The target was a CoA-binding domain-containing protein from Veillonella.

Target sequence: MTPKEALTKKVWAVLGATGRKEKFGYKIYACLRDHGYTVYPVNPNVNEIDGATCYASLHDLPEVPEVVDFVVPEAVGLQALDDCKALGISVVWLQPGADKPAVVAKGKELGLEVIQDCVLVQI

Starting nanobody, numbered sequentially along the chain: EVQLVESGGGLVQPGRSLTLSCAASGFTVDDANFGWYRQAPGKQRELVAAIASDFAMYADSVKGRFTISRDNAKNSIYLQMNSLRPEDTALYYCAASRRGLSKQYWGQGTQVTVSS

Predicted complex (target, then binder):
């Protein structure tokens, strides 16, 4: 799946979203939201972002996202791939810094569609 | 008319440095997010570095060696490539996504060849 094909999907989750506007996780979340996507922020350490509920995990989301955007360290990313597989989420978008070789390899091993790109440039 | 024009590519020895330039026209570089992409023969195009406002991001394979930067006065984006390796050999493209527009722009690319 190409970055352009993934961007045709309407329902997204941003794993590693944050309320701190200088952080990459905020920039990704806000960019997708501002371009009309349905975007669920996911971060166990954050309660809300710009007045929207931030969810503790992918399991807590009100609907299954079509794409999960990863803005998290390797260890968190590796665990989240198992969650994506269990929840039937087949497309994972790994932002720069979240695309360590082990994360890419595990996503492919699980049969997921793995994208290594930046939403801020592709959108 | 919007254009992105890459320059600065060439043939260099391993361990040396190059600076790529991406000159933008038809818009100001502070209105957009930018990425440097590369494509080696027989491989998929890959993101090398991206810049959004004052935040820069890098592919793991180039982190610590490459630096992306913005120069608003010259309306240009740069990629400083240090400690070059044969694996960095590729056609390098500049891409832009303008804020408030659902349209992406690409340059024609500049060739970087790292070889003895």

All structures and binding outcomes described here were computed by a predictive model, and none was measured in the laboratory.

## Step 1: Positions 57 and 104

The first changes to the binder were M57->L and Q104->S. M57, in CDR2, lay against target F24, P96 and C118, while Q104, in CDR3, hydrogen-bonded to target Q122 and the V121 backbone. The pair was predicted to strengthen binding and became the reference, the design to which later changes were made and compared.

L57 kept target F24 and P96, whereas S104 only grazed V121 and Q122. Leucine, less flexible than methionine, may have suited that nonpolar patch, but neither change was tested alone.

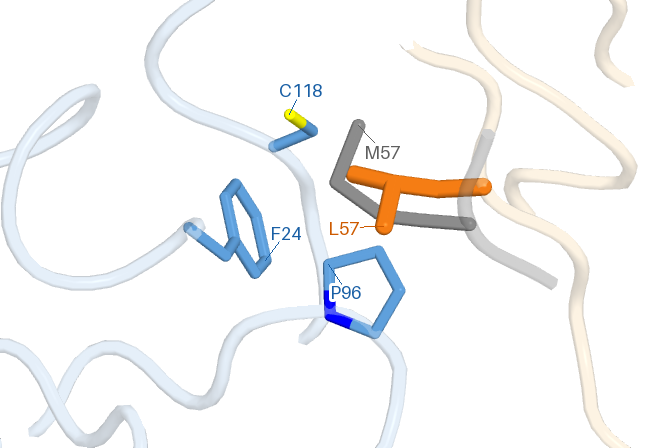
M57->L beside target F24, P96 and C118, with the old side chain gray, the new one orange and target residues blue. Each close-up shows one of several predicted models, with close polar atoms joined by dashes; the discussion ignores those that don't recur across predictions.

## Step 2: Positions 35 and 97

G35->A in CDR1 came with S97->T in CDR3. G35 had lightly touched target V121, and S97 had rested against it. Computed binding went down sharply, and the reference stood. The variant could not be placed reliably on the target. Each change added just a methyl group, suggesting little spare room around that valine.

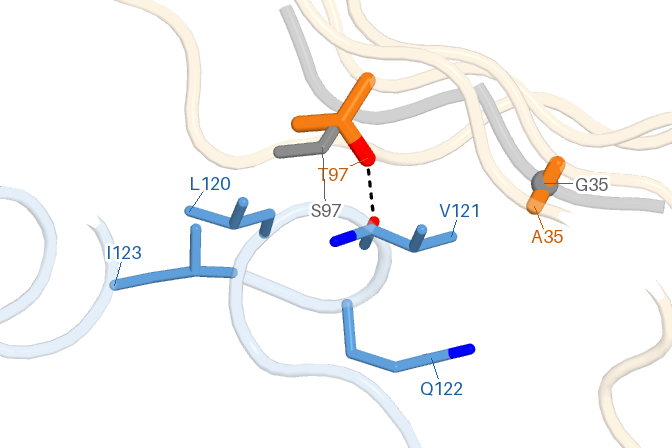
S97->T and G35->A with target L120, V121, Q122 and I123.

## Step 3: Positions 33 and 97

N33->L replaced a CDR1 residue that lay against target L120 and hydrogen-bonded to its backbone, and S97->D altered the serine beside target V121. The result was far inferior by the score, with no dependable binding geometry. Leucine has no side-chain hydrogen-bonding group, and aspartate would bring charge near a nonpolar residue, so either could have been responsible.

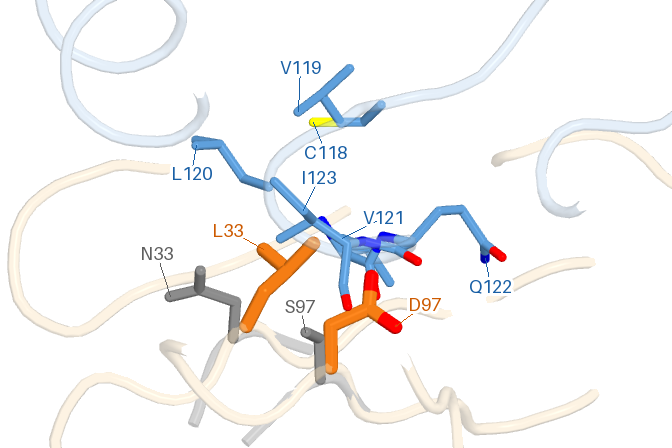
S97->D and N33->L, overlaid on the earlier design's pose, with target C118 through I123.

## Step 4: Positions 35 and 97 again

G35->L was paired with S97->T, both at binder positions facing target V121. This was predicted to be severely damaging, and the placement of the binder was uncertain. Crowding was again plausible, though the threonine shared with step 2 could have accounted for both results.

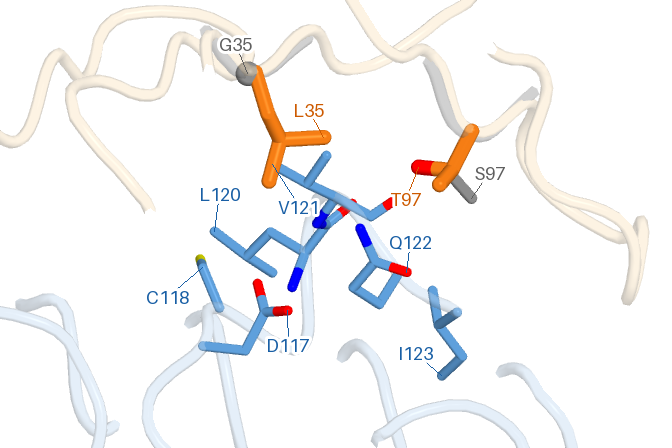
S97->T and G35->L, overlaid on the earlier design's pose, with target D117, C118 and L120 through I123.

## Step 5: Positions 29, 53, 96 and 103

V29->I, S53->G, A96->T and K103->R spanned all three CDRs. V29 and S53 had no lasting contact, while A96 brushed target V121 and K103 brushed target I123. Computed binding went up, and all four changes entered the reference.

The new residues hardly engaged the target: I29 and G53 stayed clear, T96 grazed V121 and R103 grazed K4. Elsewhere, binder F55 reached target L120, and binder S97 traded its packing against target V121 for a backbone-to-backbone hydrogen bond with it, adding another bond to target K4. The benefit was probably indirect, through the seating of the loops.

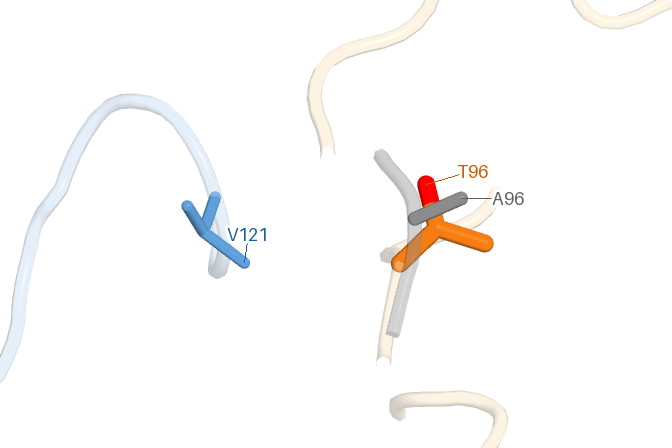
A96->T beside target V121.

## Step 6: Positions 50, 55, 102 and 103

This step combined A50->W, F55->W, S102->Q and R103->Q. In CDR2, A50 had skimmed target V121 and F55 had covered target F24, K27 and L120; both CDR3 residues had just reached target K4. The set was predicted to weaken binding greatly and was dropped. No trustworthy complex emerged, perhaps because two tryptophans were more than this face could accommodate.

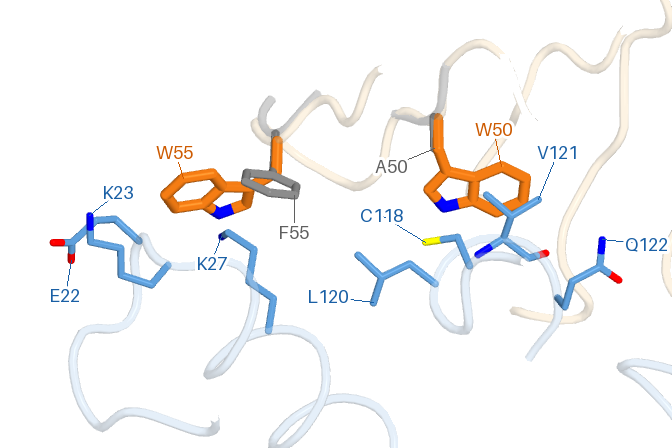
F55->W and A50->W, overlaid on the earlier design's pose, with target residues including K27, C118, L120 and V121.

## Step 7: Positions 34 and 102

F34->Y and S102->D altered marginal contacts with target V121 and K4, respectively. The variant was inferior to the reference by the score. Y34 still grazed the valine, and D102 found no steady partner, despite a charge complementary to the lysine. These small differences did not explain the decline.

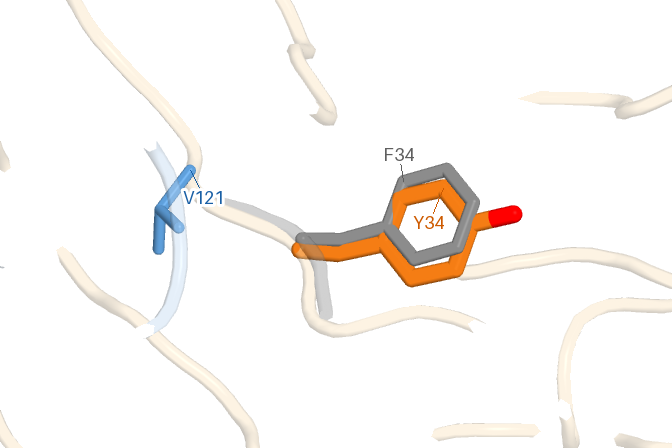
F34->Y beside target V121.

## Step 8: Positions 34 and 55

F34->L and F55->G removed two aromatic rings, the first in slight contact with target V121 and the second set against target F24, K27 and L120. Computed binding fell steeply.

L34 kept its slight contact, but G55 merely brushed target K27. Binder S97 lost its hydrogen bond to target K4, although binder A52 gained a backbone bond to target K27. Losing the broad nonpolar surface of F55 was a likely cost.

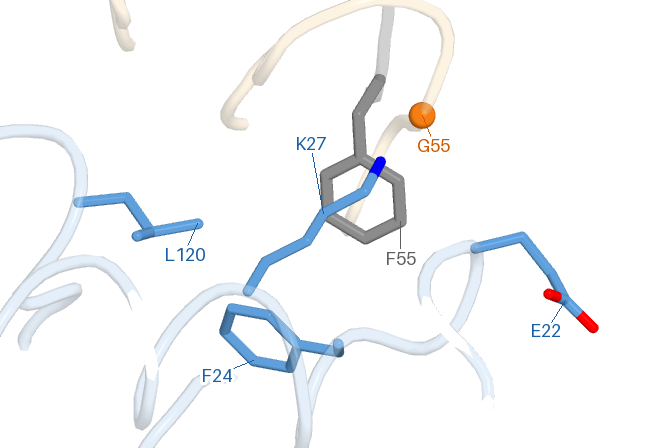
F55->G with target E22, F24, K27 and L120.

## Step 9: Positions 33, 57, 102 and 104

The changes were N33->H, L57->Y, S102->D and S104->D. N33 had bonded to the target L120 backbone, L57 had met target F24 and P96, S102 had skimmed target K4, and S104 by now bonded to target Q122. Together they were predicted to be highly damaging, leaving no reliable picture of the contacts. Disturbed hydrogen bonds, the bulk of tyrosine or the added charge could each have contributed.

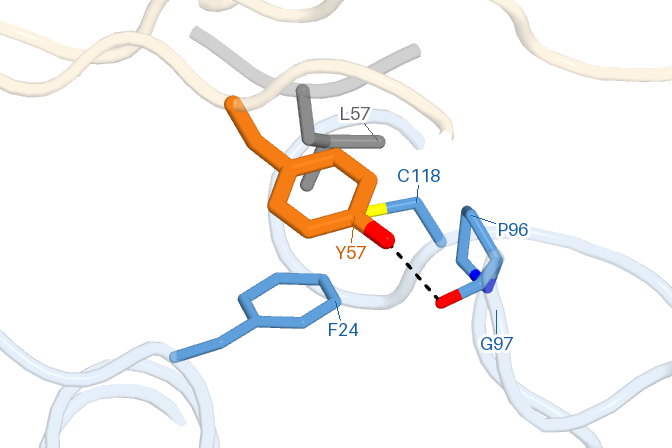
L57->Y with target F24, P96, G97 and C118.

## Step 10: Positions 33, 55, 57 and 97

N33->P, F55->M, L57->I and S97->G came together. The first three positions had covered target F24, K27, P96 and L120, while S97 hydrogen-bonded to target K4 and the backbone of V121, Q122 and I123. Computed binding went down.

P33 still touched target L120 but without the hydrogen bond, M55 exchanged L120 for target K23, and I57 kept the contacts of leucine. G97 retained only the backbone bond to target V121, which needs no side chain. The thinner hydrogen-bond network offered a likely explanation.

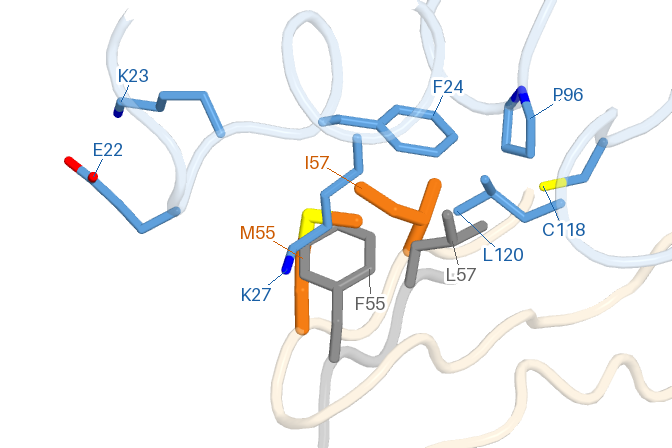
F55->M and L57->I with target residues including K23, F24, K27, P96 and L120.

## Step 11: Positions 55 and 102

F55->G again removed the ring lying on target F24, K27 and L120, now alongside S102->K at the edge of target K4. The pair was predicted to weaken binding.

G55 only skimmed target F24 and K27, K102 had no stable contact, and binder S97 again lost target K4. New packing by binder L47 and A50 around target C118 apparently did not compensate. The milder decline than in step 8 hinted that F34->L had carried a cost of its own.

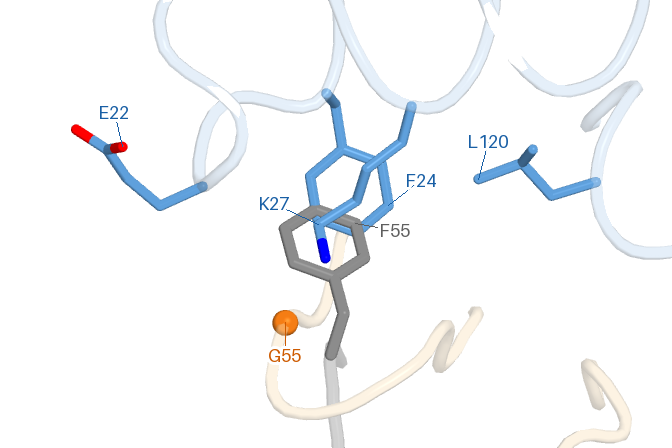
F55->G beside target E22, F24, K27 and L120.

## Step 12: Positions 35, 55, 97 and 103

G35->F, F55->W, S97->F and R103->Y introduced aromatic side chains. G35 and R103 had lightly met target V121 and K4, F55 had lain across target F24, K27 and L120, and S97 had bonded to the target's C-terminal backbone. By the score, the variant was far inferior. Its position on the target was unresolved, plausibly because large rings could not fit where glycine and serine had been.

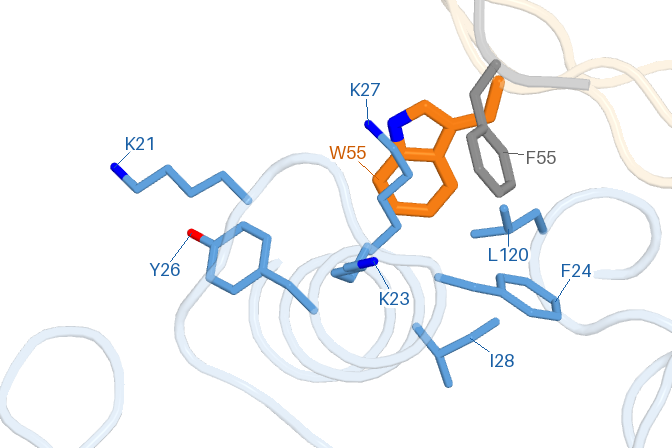
F55->W, overlaid on the earlier design's pose, with target residues including F24, Y26, K27 and L120.

## Step 13: Positions 33 and 97 again

N33->M and S97->F put nonpolar side chains in place of two that had hydrogen-bonded along the target backbone from L120 to I123. Computed binding dropped heavily, and no credible arrangement was found. Covering backbone polar groups without supplying partners is generally costly, and that may have applied here.

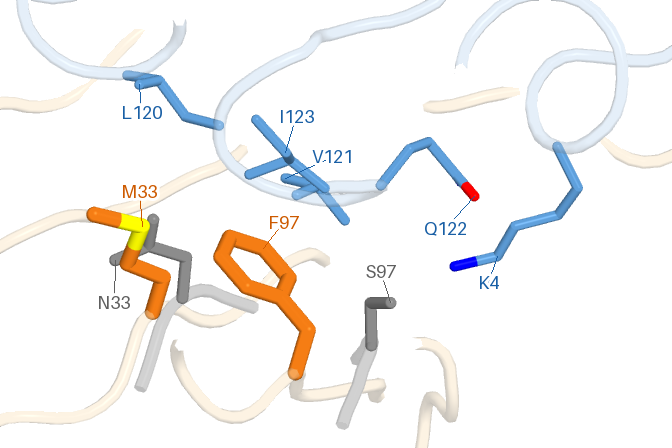
S97->F and N33->M with target K4 and L120 through I123.

## Step 14: Positions 52, 96, 97 and 103

Next came A52->V, T96->N, S97->L and R103->E. A52, T96 and R103 had glancing contacts with target L120, V121 and K4, respectively, while S97 held its polar network. The combination was predicted to weaken binding severely, and the new contacts could not be established. Loss of the serine hydroxyl was a reasonable suspect, though three other changes accompanied it.

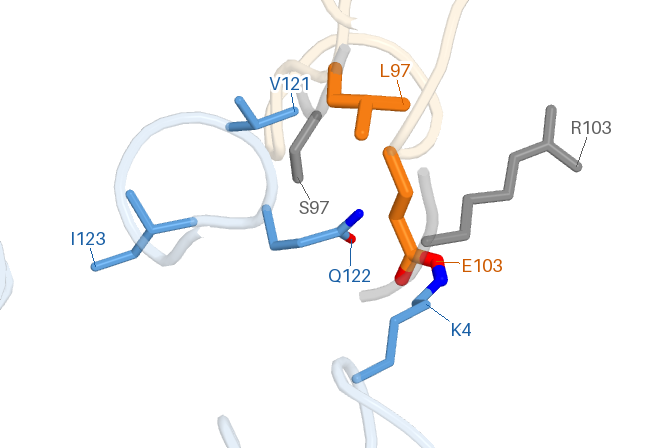
S97->L and R103->E with target K4, V121, Q122 and I123.

## Step 15: Positions 35 and 96

G35->A and T96->M enlarged two residues that had only just touched target V121. They were predicted to be strongly damaging.

A35 now pressed against the valine, while M96 remained peripheral. Binder S97 reverted to packing against target V121, losing its bonds to that residue and K4, and binder F55 left target L120. The contacts gained in step 5 were thus undone, possibly because the added methyl at position 35 held the valine away.

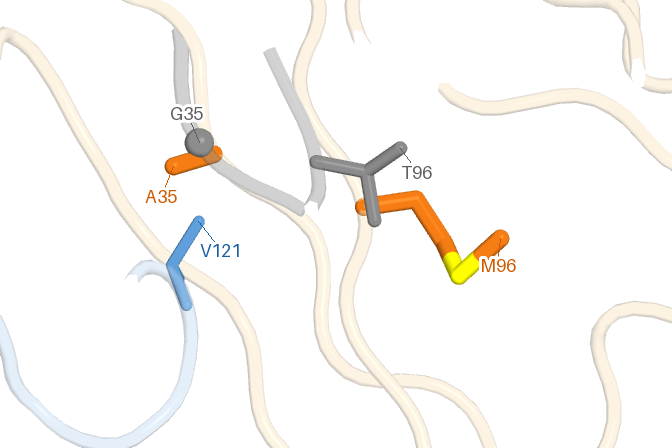
G35->A and T96->M beside target V121.

## Step 16: Positions 98 and 102

R98->L and S102->G both lay in CDR3, where R98 had no persistent contact and S102 had grazed target K4. This variant was superior by the score and became the reference.

Neither new residue touched the target steadily, although framework L47 gained contact with target C118. Glycine may have let the loop turn more easily, but the contacts gave no clear explanation and did not distinguish the two changes.

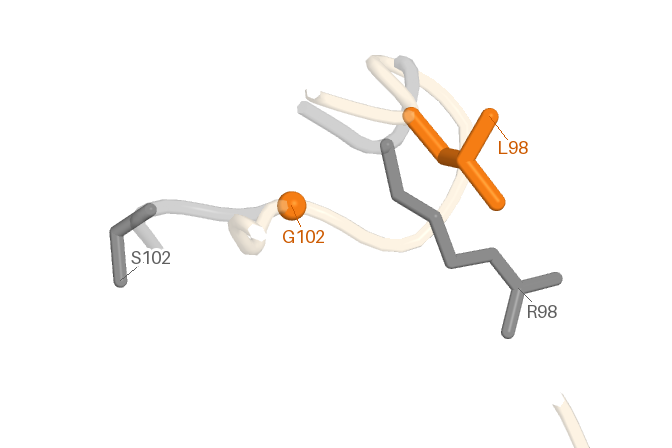
R98->L and S102->G, with no target residue near enough to be drawn.

## Step 17: Positions 97, 98, 99 and 104

S97->K, L98->I, R99->Y and S104->L were made together. In the reference, S97 bonded to target K4 and V121 through I123, L98 had no steady partner, R99 lay against target H35, and S104 bonded to target K4. Computed binding went down, so the reference was kept.

K97 held only target I123, through packing and a bond to its backbone. I98 and Y99 made no lasting contact, and L104 brushed target V121 and Q122. The lost contacts with target K4 and H35 probably contributed.

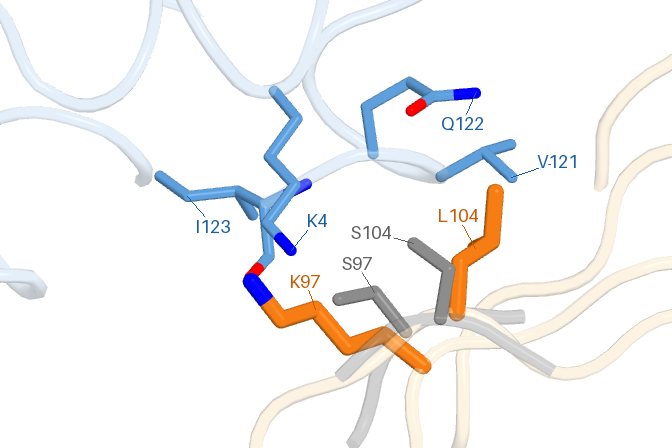
S97->K and S104->L with target K4, V121, Q122 and I123.

## What the target favored

The best design came from step 16 and was far superior to the start by the score. It carried V29->I, S53->G, M57->L, A96->T, R98->L, S102->G, K103->R and Q104->S, and its interface was predicted with confidence.

Final sequence: EVQLVESGGGLVQPGRSLTLSCAASGFTIDDANFGWYRQAPGKQRELVAAIAGDFALYADSVKGRFTISRDNAKNSIYLQMNSLRPEDTALYYCATSLRGLGRSYWGQGTQVTVSS

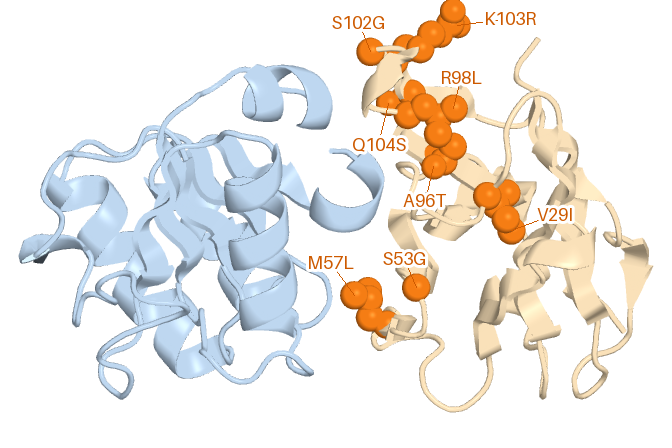
The final complex, with the target pale blue, the binder pale orange and side chains differing from the start as orange spheres.

The predictions favored compact polar residues along the target's C-terminal stretch. Binder N33 bonded to the L120 backbone, and binder S97 to the backbone of V121 through I123 as well as to target K4. Nearby, binder S104 also bonded to K4, and binder R99 rested on target H35.

Nonpolar packing supplied the other main part of the interface: an aromatic F55 against target F24, K27 and L120, and a medium aliphatic L57 against target F24 and P96. Three framework residues contributed but were never varied. Y37 bonded to target D117 and Q122 while touching V121, L47 met target P96 and C118, and D60 formed a salt bridge with target K100.

The predictions disfavored every variant that added a side chain at binder G35 or replaced N33, F55 or S97, although none of these changes was made alone. They favored preserving those residues, leaving room for target V121, and seeking gains largely at surrounding loop positions with little direct contact.